The target is a DUF2325 domain-containing protein from Myxococcota.

Target sequence, possibly a single domain of the protein: MPPSKSAEPSTVLLLGGKGGLLRHYRDAVEEQGYKLRYFEKRLPSNQRRTLGKVALVVVMVNMMSHALLNQAREAADEGASVVYLKTASVSALRDALSRRA

Starting nanobody, numbered sequentially along the chain: QVQLVESGGGPVEAGGSLRLSCAASGRTSSVLVMAWFRQAPGKEREFLSVLLFVGDSTSIADSVKGRFTMSRDPAKITVYLQMNGLKPEDTAVYYCAAASIYEVGGNKGVSDYDDWGQGTQVTVSS

Predicted structure:
């Protein structure tokens, strides 16, 4: 169970994927007690400080992007866990979240 | 499903070298990482190495660091395990595994992998 009972929910930062699936991604993340922040192509610098506490960064490797790879690397340096997924599917995201429960 | 076939095992004298191969076929577009494990008689499967196809990052177990090196074919979903300075305690069945999920610093457990090969026997004589 994520630590949501007495604290603000931690954030899952999702990078890449398919923007058309955003609602489904959010449902999957919220089912586990997290909040979703989603960026398909890059995380703008002015959004970076608004992320809150990031527990997990999920990178959907559907195209190579130096910006997204650098941003995942930076999150790992700040203590977040980083997971790469081969596909952009909602089921892959659910599976990755389940492995952490 | 991804089918994995290991090859290159066999008998080898102590101090010798072997190169194992694992070729993936089937739904290889789902493969993000491949790994090597081994299982000695009466022991649990032991993680040896994992390779992430994005950027070709590898991680290798401390127990074989400096002797074993994991690499990949640039053109196909095939990985190799170069084993040098072999010892009798390296005698085991060597397994290849594949997964579509990679956690940085992780992927060292048997349950982290979706598909497995049949294994190839390595026997190191003293």
């Amino acid at each position: 169970m994520p630590p949501s009972k007495s604290a603000e929910p931690s954030t899952v930062l999702l990078l890449g994927g398919k923007g058309g699936l955003l609602r489904h991604y959010r449902d999957a993340v919220e089912e586990q007690g997290y909040k979703l922040r989603y960026f398909e192509k890059r995380l703008p610098s002015n959004q970076r400080r608004t992320l809150g506490k990031v527990a997990l960064v999920v990178v959907m490797v559907n195209m190579m992007s130096h910006a997204l790879l650098n941003q995942a690397r930076e999150a790992a340096d700040e203590g977040a866990s980083v997971v790469y997924l081969k596909t952009a599917s909602v089921s892959a995201l659910r599976d990755a979240l389940s492995r952490r429960a | 499903q991804v089918q994995l076939v290991e090859s290159g095992g066999g008998p080898v004298e102590a101090g010798g070298s072997l190169r194992l191969s694992c070729a993936a076929s089937g739904r290889t577009s789902s493969v993000l990482v491949m790994a090597w494990f081994r299982q000695a008689p009466g022991k649990e499967r032991e993680f040896l190495s994992v390779l992430l196809f994005v950027g070709d990052s590898t991680s290798i177990a401390d127990s074989v660091k400096g002797r074993f090196t994991m690499s990949r074919d640039p053109a196909k979903i095939t990985v190799y395990l170069q084993m040098n300075g072999l010892k009798p305690e390296d005698t085991a069945v060597y397994y290849c595994a594949a997964a579509s999920i990679y956690e940085v610093g992780g992927n060292k457990g048997v349950s982290d992998y979706d598909d497995w090969g049949q294994g190839t026997q390595v026997t190191v004589s003293s």

All structures and outcomes here are computed, so each verdict reflects a modelled interface and none comes from an experiment.

## Round 1: Y102S

Y102S is predicted to be very harmful. In the starting design, Y102 of the binder's CDR3 makes a backbone hydrogen bond with Y84, on a target strand, and rests its side chain against the same residue. With serine, the complex can no longer be modelled reliably. Serine could still make the backbone bond, so the missing ring is the likely cause.

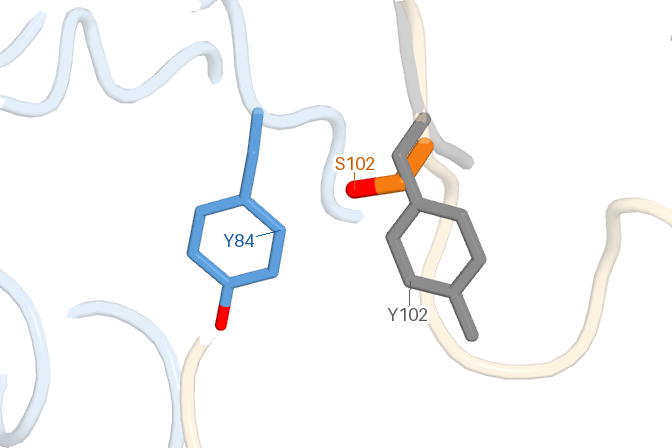
Y102S beside target Y84, with the old side chain in gray, the new one in orange and target residues in blue. In every panel, a dashed line is a polar contact in that particular model; the text goes by what most predictions agree on, which may be fewer bonds.

## Round 2: L32F

L32F ranks far worse than the working design, which is still the starting sequence. L32, in CDR1, lies against target Y84, L85 and K86, where the strand runs into a loop. Phenylalanine leaves the binder's placement uncertain. It is also hydrophobic, so the trouble is probably the size and shape of its rigid ring.

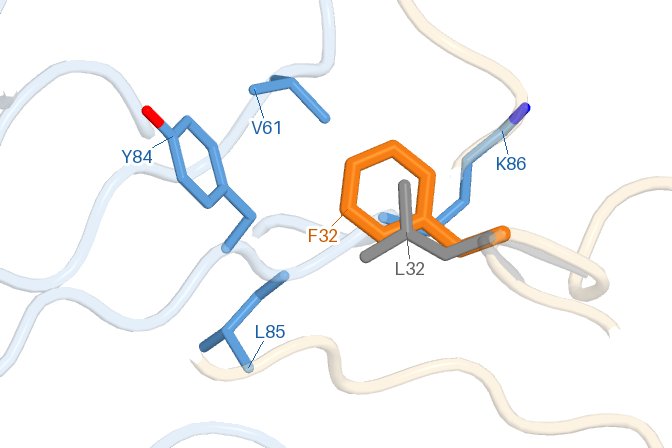
L32F with target V61, Y84, L85 and K86.

## Round 3: I101P + Y102T

Together, I101P + Y102T are predicted to be severely damaging. Binder I101 normally fits between target L85 on the strand and D95, A96 and R99 on the helix side, and the variant finds no dependable position. Proline constrains the CDR3 backbone while threonine removes the ring next door, and either could be responsible.

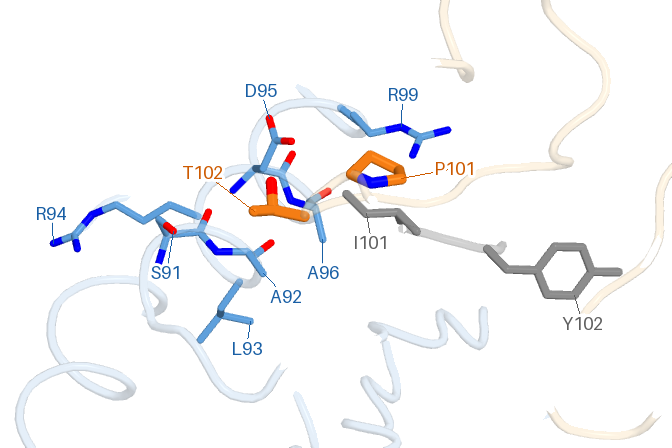
I101P + Y102T laid onto the earlier design's pose, with target residues S91 through A96 and R99.

## Round 4: S100Y

S100Y ranks worse. The CDR3 serine hydrogen-bonds to target K86, main chain to main chain, and with tyrosine the docking becomes unclear. A backbone bond needs a close approach, which a bulky side chain may obstruct.

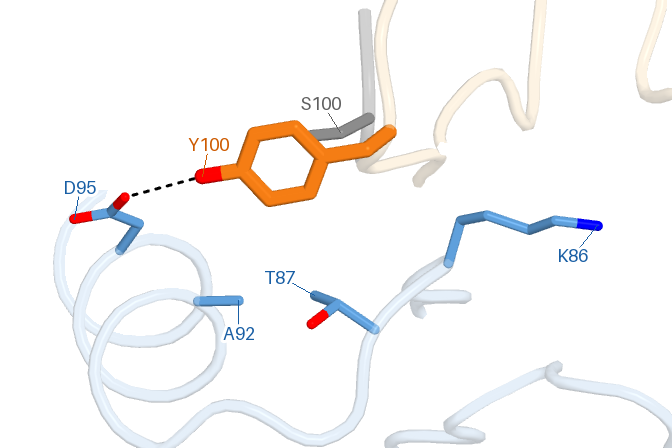
S100Y with target K86, T87, A92 and D95.

## Round 5: D112T

D112T is predicted to be harmless, ranking about level with the working design. The salt bridge from CDR3 D112 to target R99 gives way to a hydrogen bond with R99 that involves the backbone, and binder V54 loses touch with target M64. The charge pair therefore looks dispensable, at least with a polar contact in its place. With nothing gained, D112 stays.

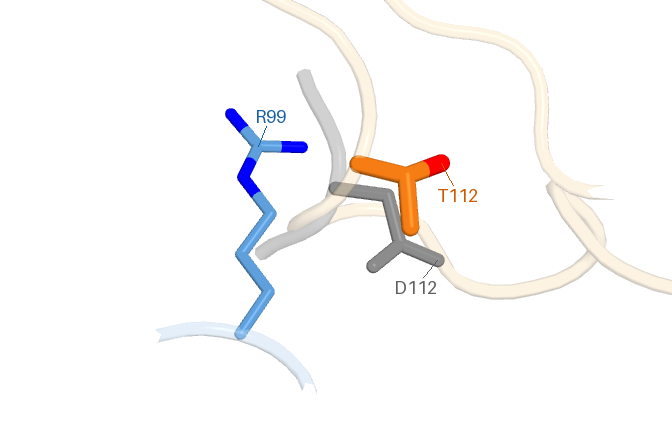
D112T beside target R99.

## Round 6: Y102L

Y102L is predicted to be harmful, though less so than serine. The tyrosine's contacts with target Y84 again give way to an unreliable model of the complex. Leucine may supply some of the lost hydrophobic surface, but it lacks the broad, flat face of a ring.

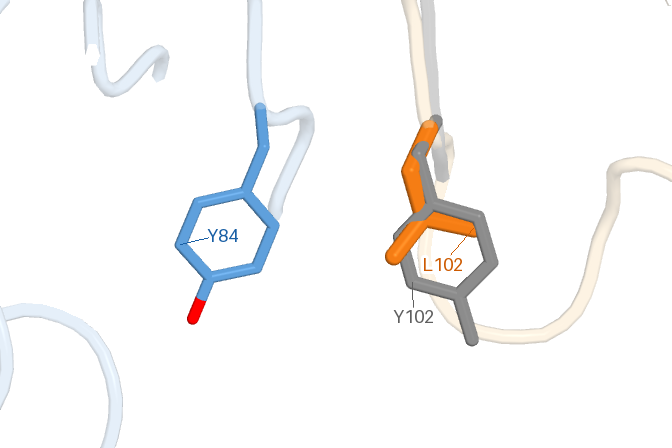
Y102L beside target Y84.

## Round 7: Y102V

With Y102V the design ranks far worse, and no clear binding mode emerges. Valine generally suits the extended backbone used in strand pairing, here with target Y84. That apparently cannot make up for a side chain with much less reach than tyrosine.

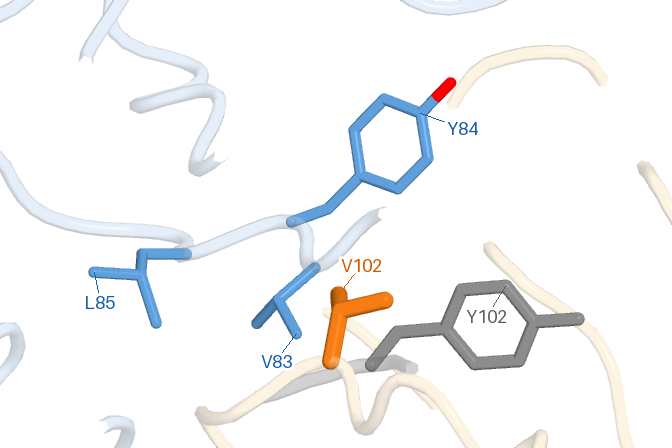
Y102V laid onto the earlier design's pose, with target V83, Y84 and L85.

## Round 8: V31G

V31G is predicted to be highly damaging. This CDR1 valine only grazes target K86, yet with glycine the binder has no settled position. So light a contact does not explain the loss. One possibility is that glycine loosens the loop that presents binder L32.

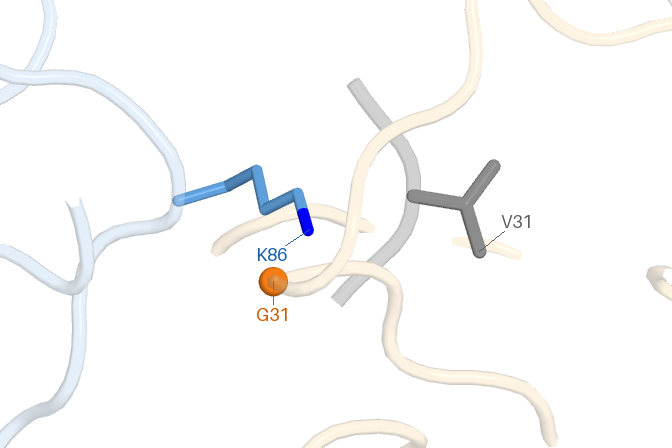
V31G laid onto the earlier design's pose, near target K86.

## Round 9: L32H + I101L

The pair L32H + I101L ranks far worse, and the complex is left poorly defined. Histidine brings a polar ring to the CDR1 site against target Y84, L85 and K86, while leucine shifts the branch point of the CDR3 side chain facing target L85 and A96. The histidine recalls the phenylalanine result, but the two effects cannot be separated.

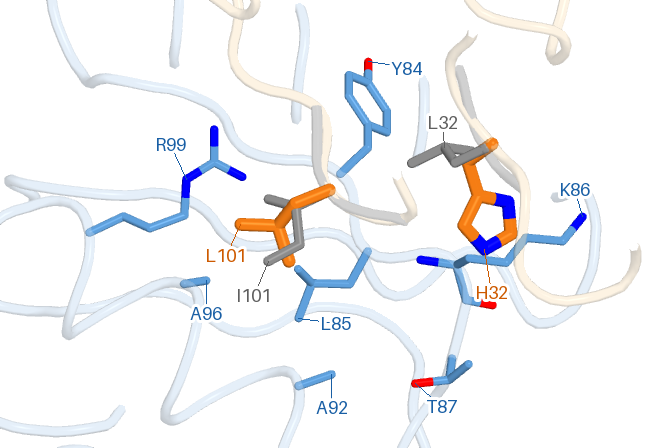
L32H + I101L laid onto the earlier design's pose, with target Y84 through T87, A92, A96 and R99.

## Round 10: L32K

L32K is predicted to be strongly harmful, with no trustworthy placement of the binder. Lysine trades leucine's compact, branched shape for a long, charged chain. It would sit against a largely nonpolar patch and near the like charge of target K86, both plausible penalties.

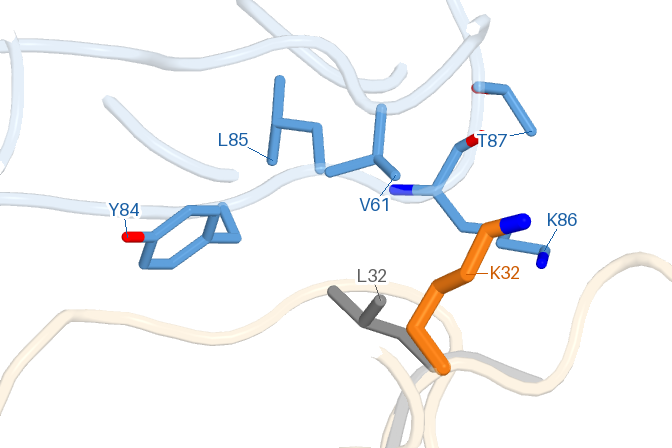
L32K laid onto the earlier design's pose, with target V61 and Y84 through T87.

## Round 11: T58I + I101Y

T58I + I101Y is predicted to be helpful and becomes the working design. Binder position 58, in CDR2, has no persistent contact with the target before or after. At binder position 101, tyrosine keeps the contacts with target L85, A96 and R99, gives up D95 and reaches V83. Binder V54 also loses its contact with target M64.

A ring spanning the target's strand and helix is an attractive explanation, since it can cover both nonpolar side chains and the stem of an arginine. The changes arrive together, however, so a contribution from T58I remains possible.

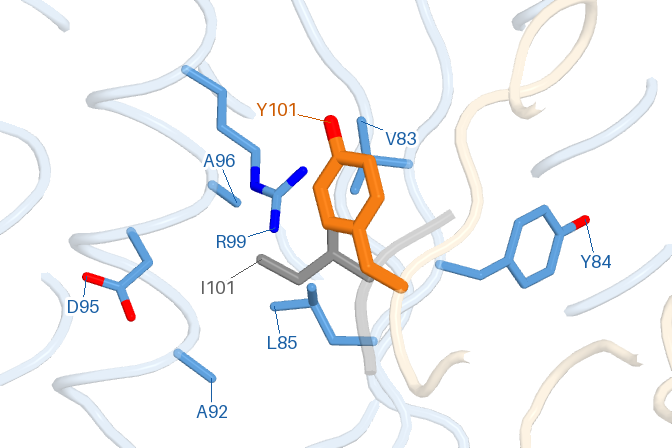
I101Y with target V83, Y84, L85, A92, D95, A96 and R99.

## Round 12: L32Y + L52Y

Against the new working design, L32Y + L52Y ranks far worse. Binder L32 now contacts target V61 as well as Y84, L85 and K86, and L52 in CDR2 also leans on Y84. With the tyrosines, the arrangement becomes uncertain. Two added rings may crowd the space around target Y84, though neither can be blamed individually.

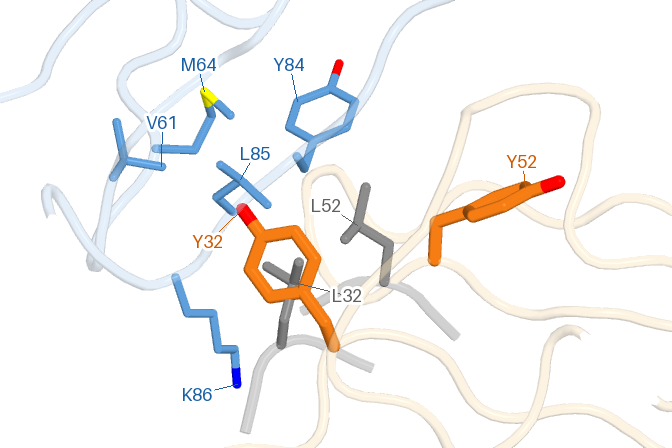
L32Y + L52Y with target V61, M64, Y84, L85 and K86.

## Round 13: L52I + S100P

Combining L52I + S100P is predicted to be very damaging, and yields no reliable complex. Isoleucine reshapes the CDR2 side chain that meets target Y84. Proline removes the amide hydrogen at binder position 100 and restricts the backbone that bonds to target K86. Proline is chemically the more drastic change, but this round does not isolate it.

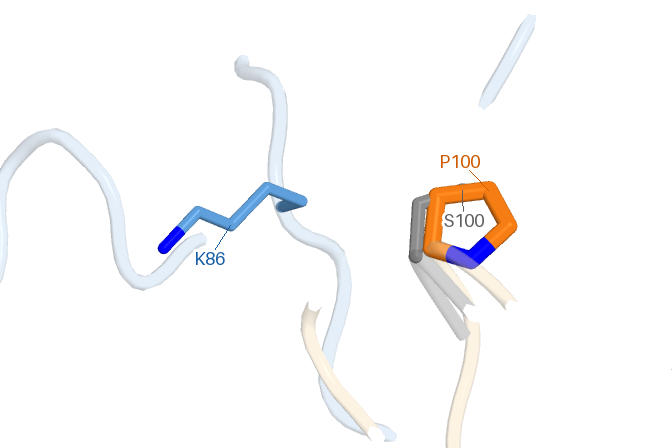
S100P beside target K86.

## Round 14: S100A

S100A ranks better and is carried forward. The backbone hydrogen bond to target K86 is present with either residue, so the contacts do not explain the gain. Taken with the tyrosine and proline variants, it suggests that this position wants a small residue with an ordinary backbone and has no need for the hydroxyl.

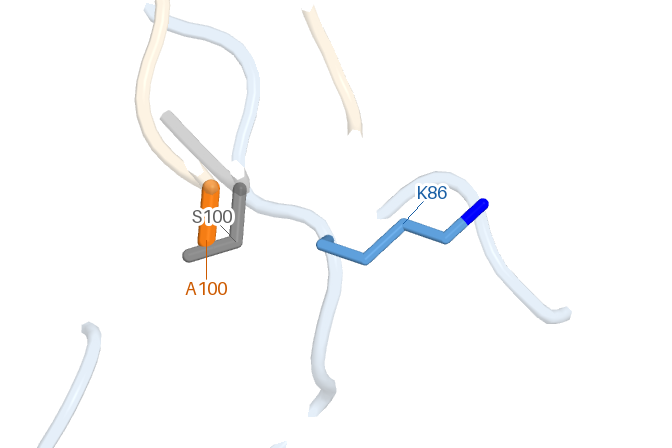
S100A beside target K86.

## Round 15: Y102I

Y102I is predicted to be seriously harmful. Where tyrosine holds target Y84 through both backbone and side chain, isoleucine leaves the docking unresolved. It is about as large and hydrophobic as leucine, which also lost ground, so nonpolar bulk alone seems insufficient here.

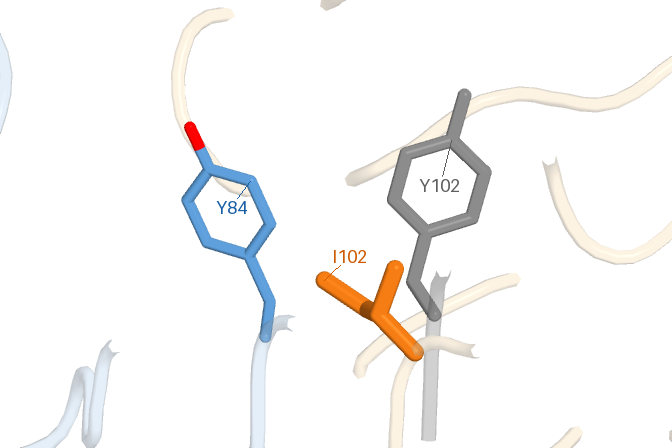
Y102I laid onto the earlier design's pose, beside target Y84.

## Round 16: Y102K

Y102K also ranks far worse, without a credible model of the complex. Lysine is long enough to reach target Y84, and its charge could in principle interact with that ring, but it is flexible and narrow. What all the replacements for binder Y102 lack is an aromatic ring, the simplest explanation for their shared outcome.

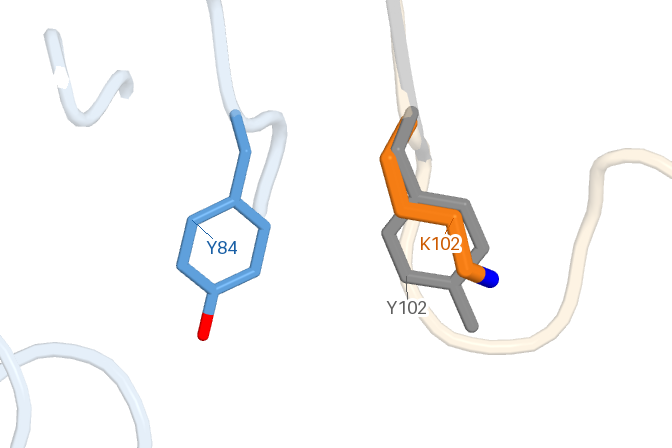
Y102K beside target Y84.

## Round 17: Y101N

For Y101N the prediction is heavy damage. The binder still docks, but asparagine touches only target L85, giving up V83, A96 and R99. A short polar side chain apparently cannot bridge strand and helix as tyrosine does, or as the original isoleucine did. This single change shows that position 101 matters in its own right.

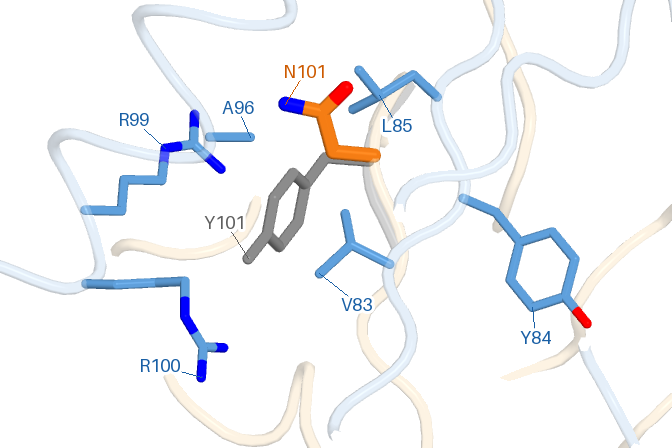
Y101N with target V83, Y84, L85, A96, R99 and R100.

## Round 18: G55L

G55L is predicted to be advantageous and joins the working design. The CDR2 glycine has no lasting contact with the target, whereas leucine reaches both L69, on a target helix, and Y84. Binder V104 also gains a contact with target A76. The leucine probably fills vacant space beside Y84, extending the hydrophobic interface without displacing its other partners.

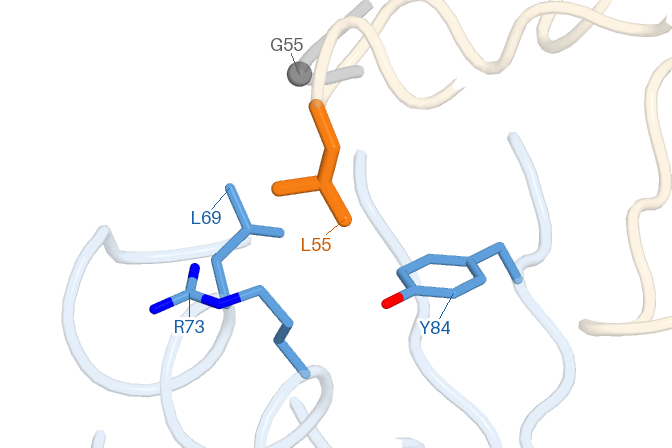
G55L with target L69, R73 and Y84.

## Round 19: V104P

V104P ranks worse and is not kept. In CDR3, V104 contacts target A76, V82 and Y84 and makes a backbone hydrogen bond with V82. Proline retains only the contact with Y84. It has no amide hydrogen to donate and fits poorly in a strand, which likely loosens this end of the pairing.

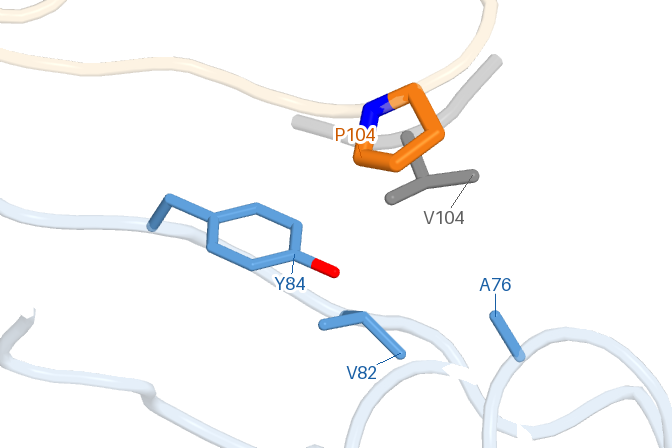
V104P with target A76, V82 and Y84.

## The final design

The best design carries G55L + T58I + S100A + I101Y. It ranks far better than the start, and its interface is predicted with confidence.

Final sequence: QVQLVESGGGPVEAGGSLRLSCAASGRTSSVLVMAWFRQAPGKEREFLSVLLFVLDSISIADSVKGRFTMSRDPAKITVYLQMNGLKPEDTAVYYCAAAAYYEVGGNKGVSDYDDWGQGTQVTVSS

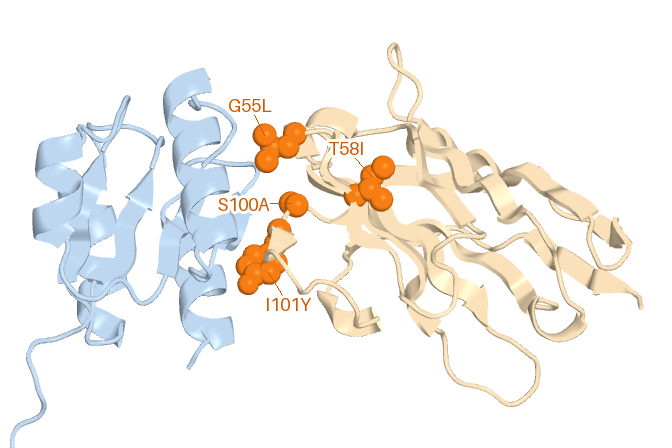
The whole final complex, with the target in pale blue, the binder in pale orange and side chains that differ from the start as orange spheres.

## What this target wants

The predictions favor a binder that pairs its CDR3 backbone with the target's V82 to K86 segment. Binder A100, Y102 and V104 hydrogen-bond to target K86, Y84 and V82, respectively. Position 100 does best when small, with alanine ahead of serine, and position 104 prefers valine to proline.

Target Y84 is the center of the modelled side-chain interface, surrounded by binder L32, L52, L55, Y102 and V104. Tyrosine at 102 outranks every replacement tried, though no other aromatic is tested. Leucine is favored at 32, and at 55, where it also reaches target L69. The evidence for keeping L52 comes only from paired changes. Binder V54 adds nonpolar contact with target V61 and L69.

On the other side of the strand, the models favor a large, mostly nonpolar side chain at binder position 101, with tyrosine covering target V83, L85, A96 and R99. Binder E103 and D112 form salt bridges with target R100 and R99. The first is untested, and threonine is tolerated in place of D112.

The predictions argue against rings or a positive charge at binder position 32, glycine at 31, bulk at 100, a short polar residue at 101 and losing the ring at 102. Every variant with proline in the CDR3 pairing segment also ranks lower, although only V104P tests it alone.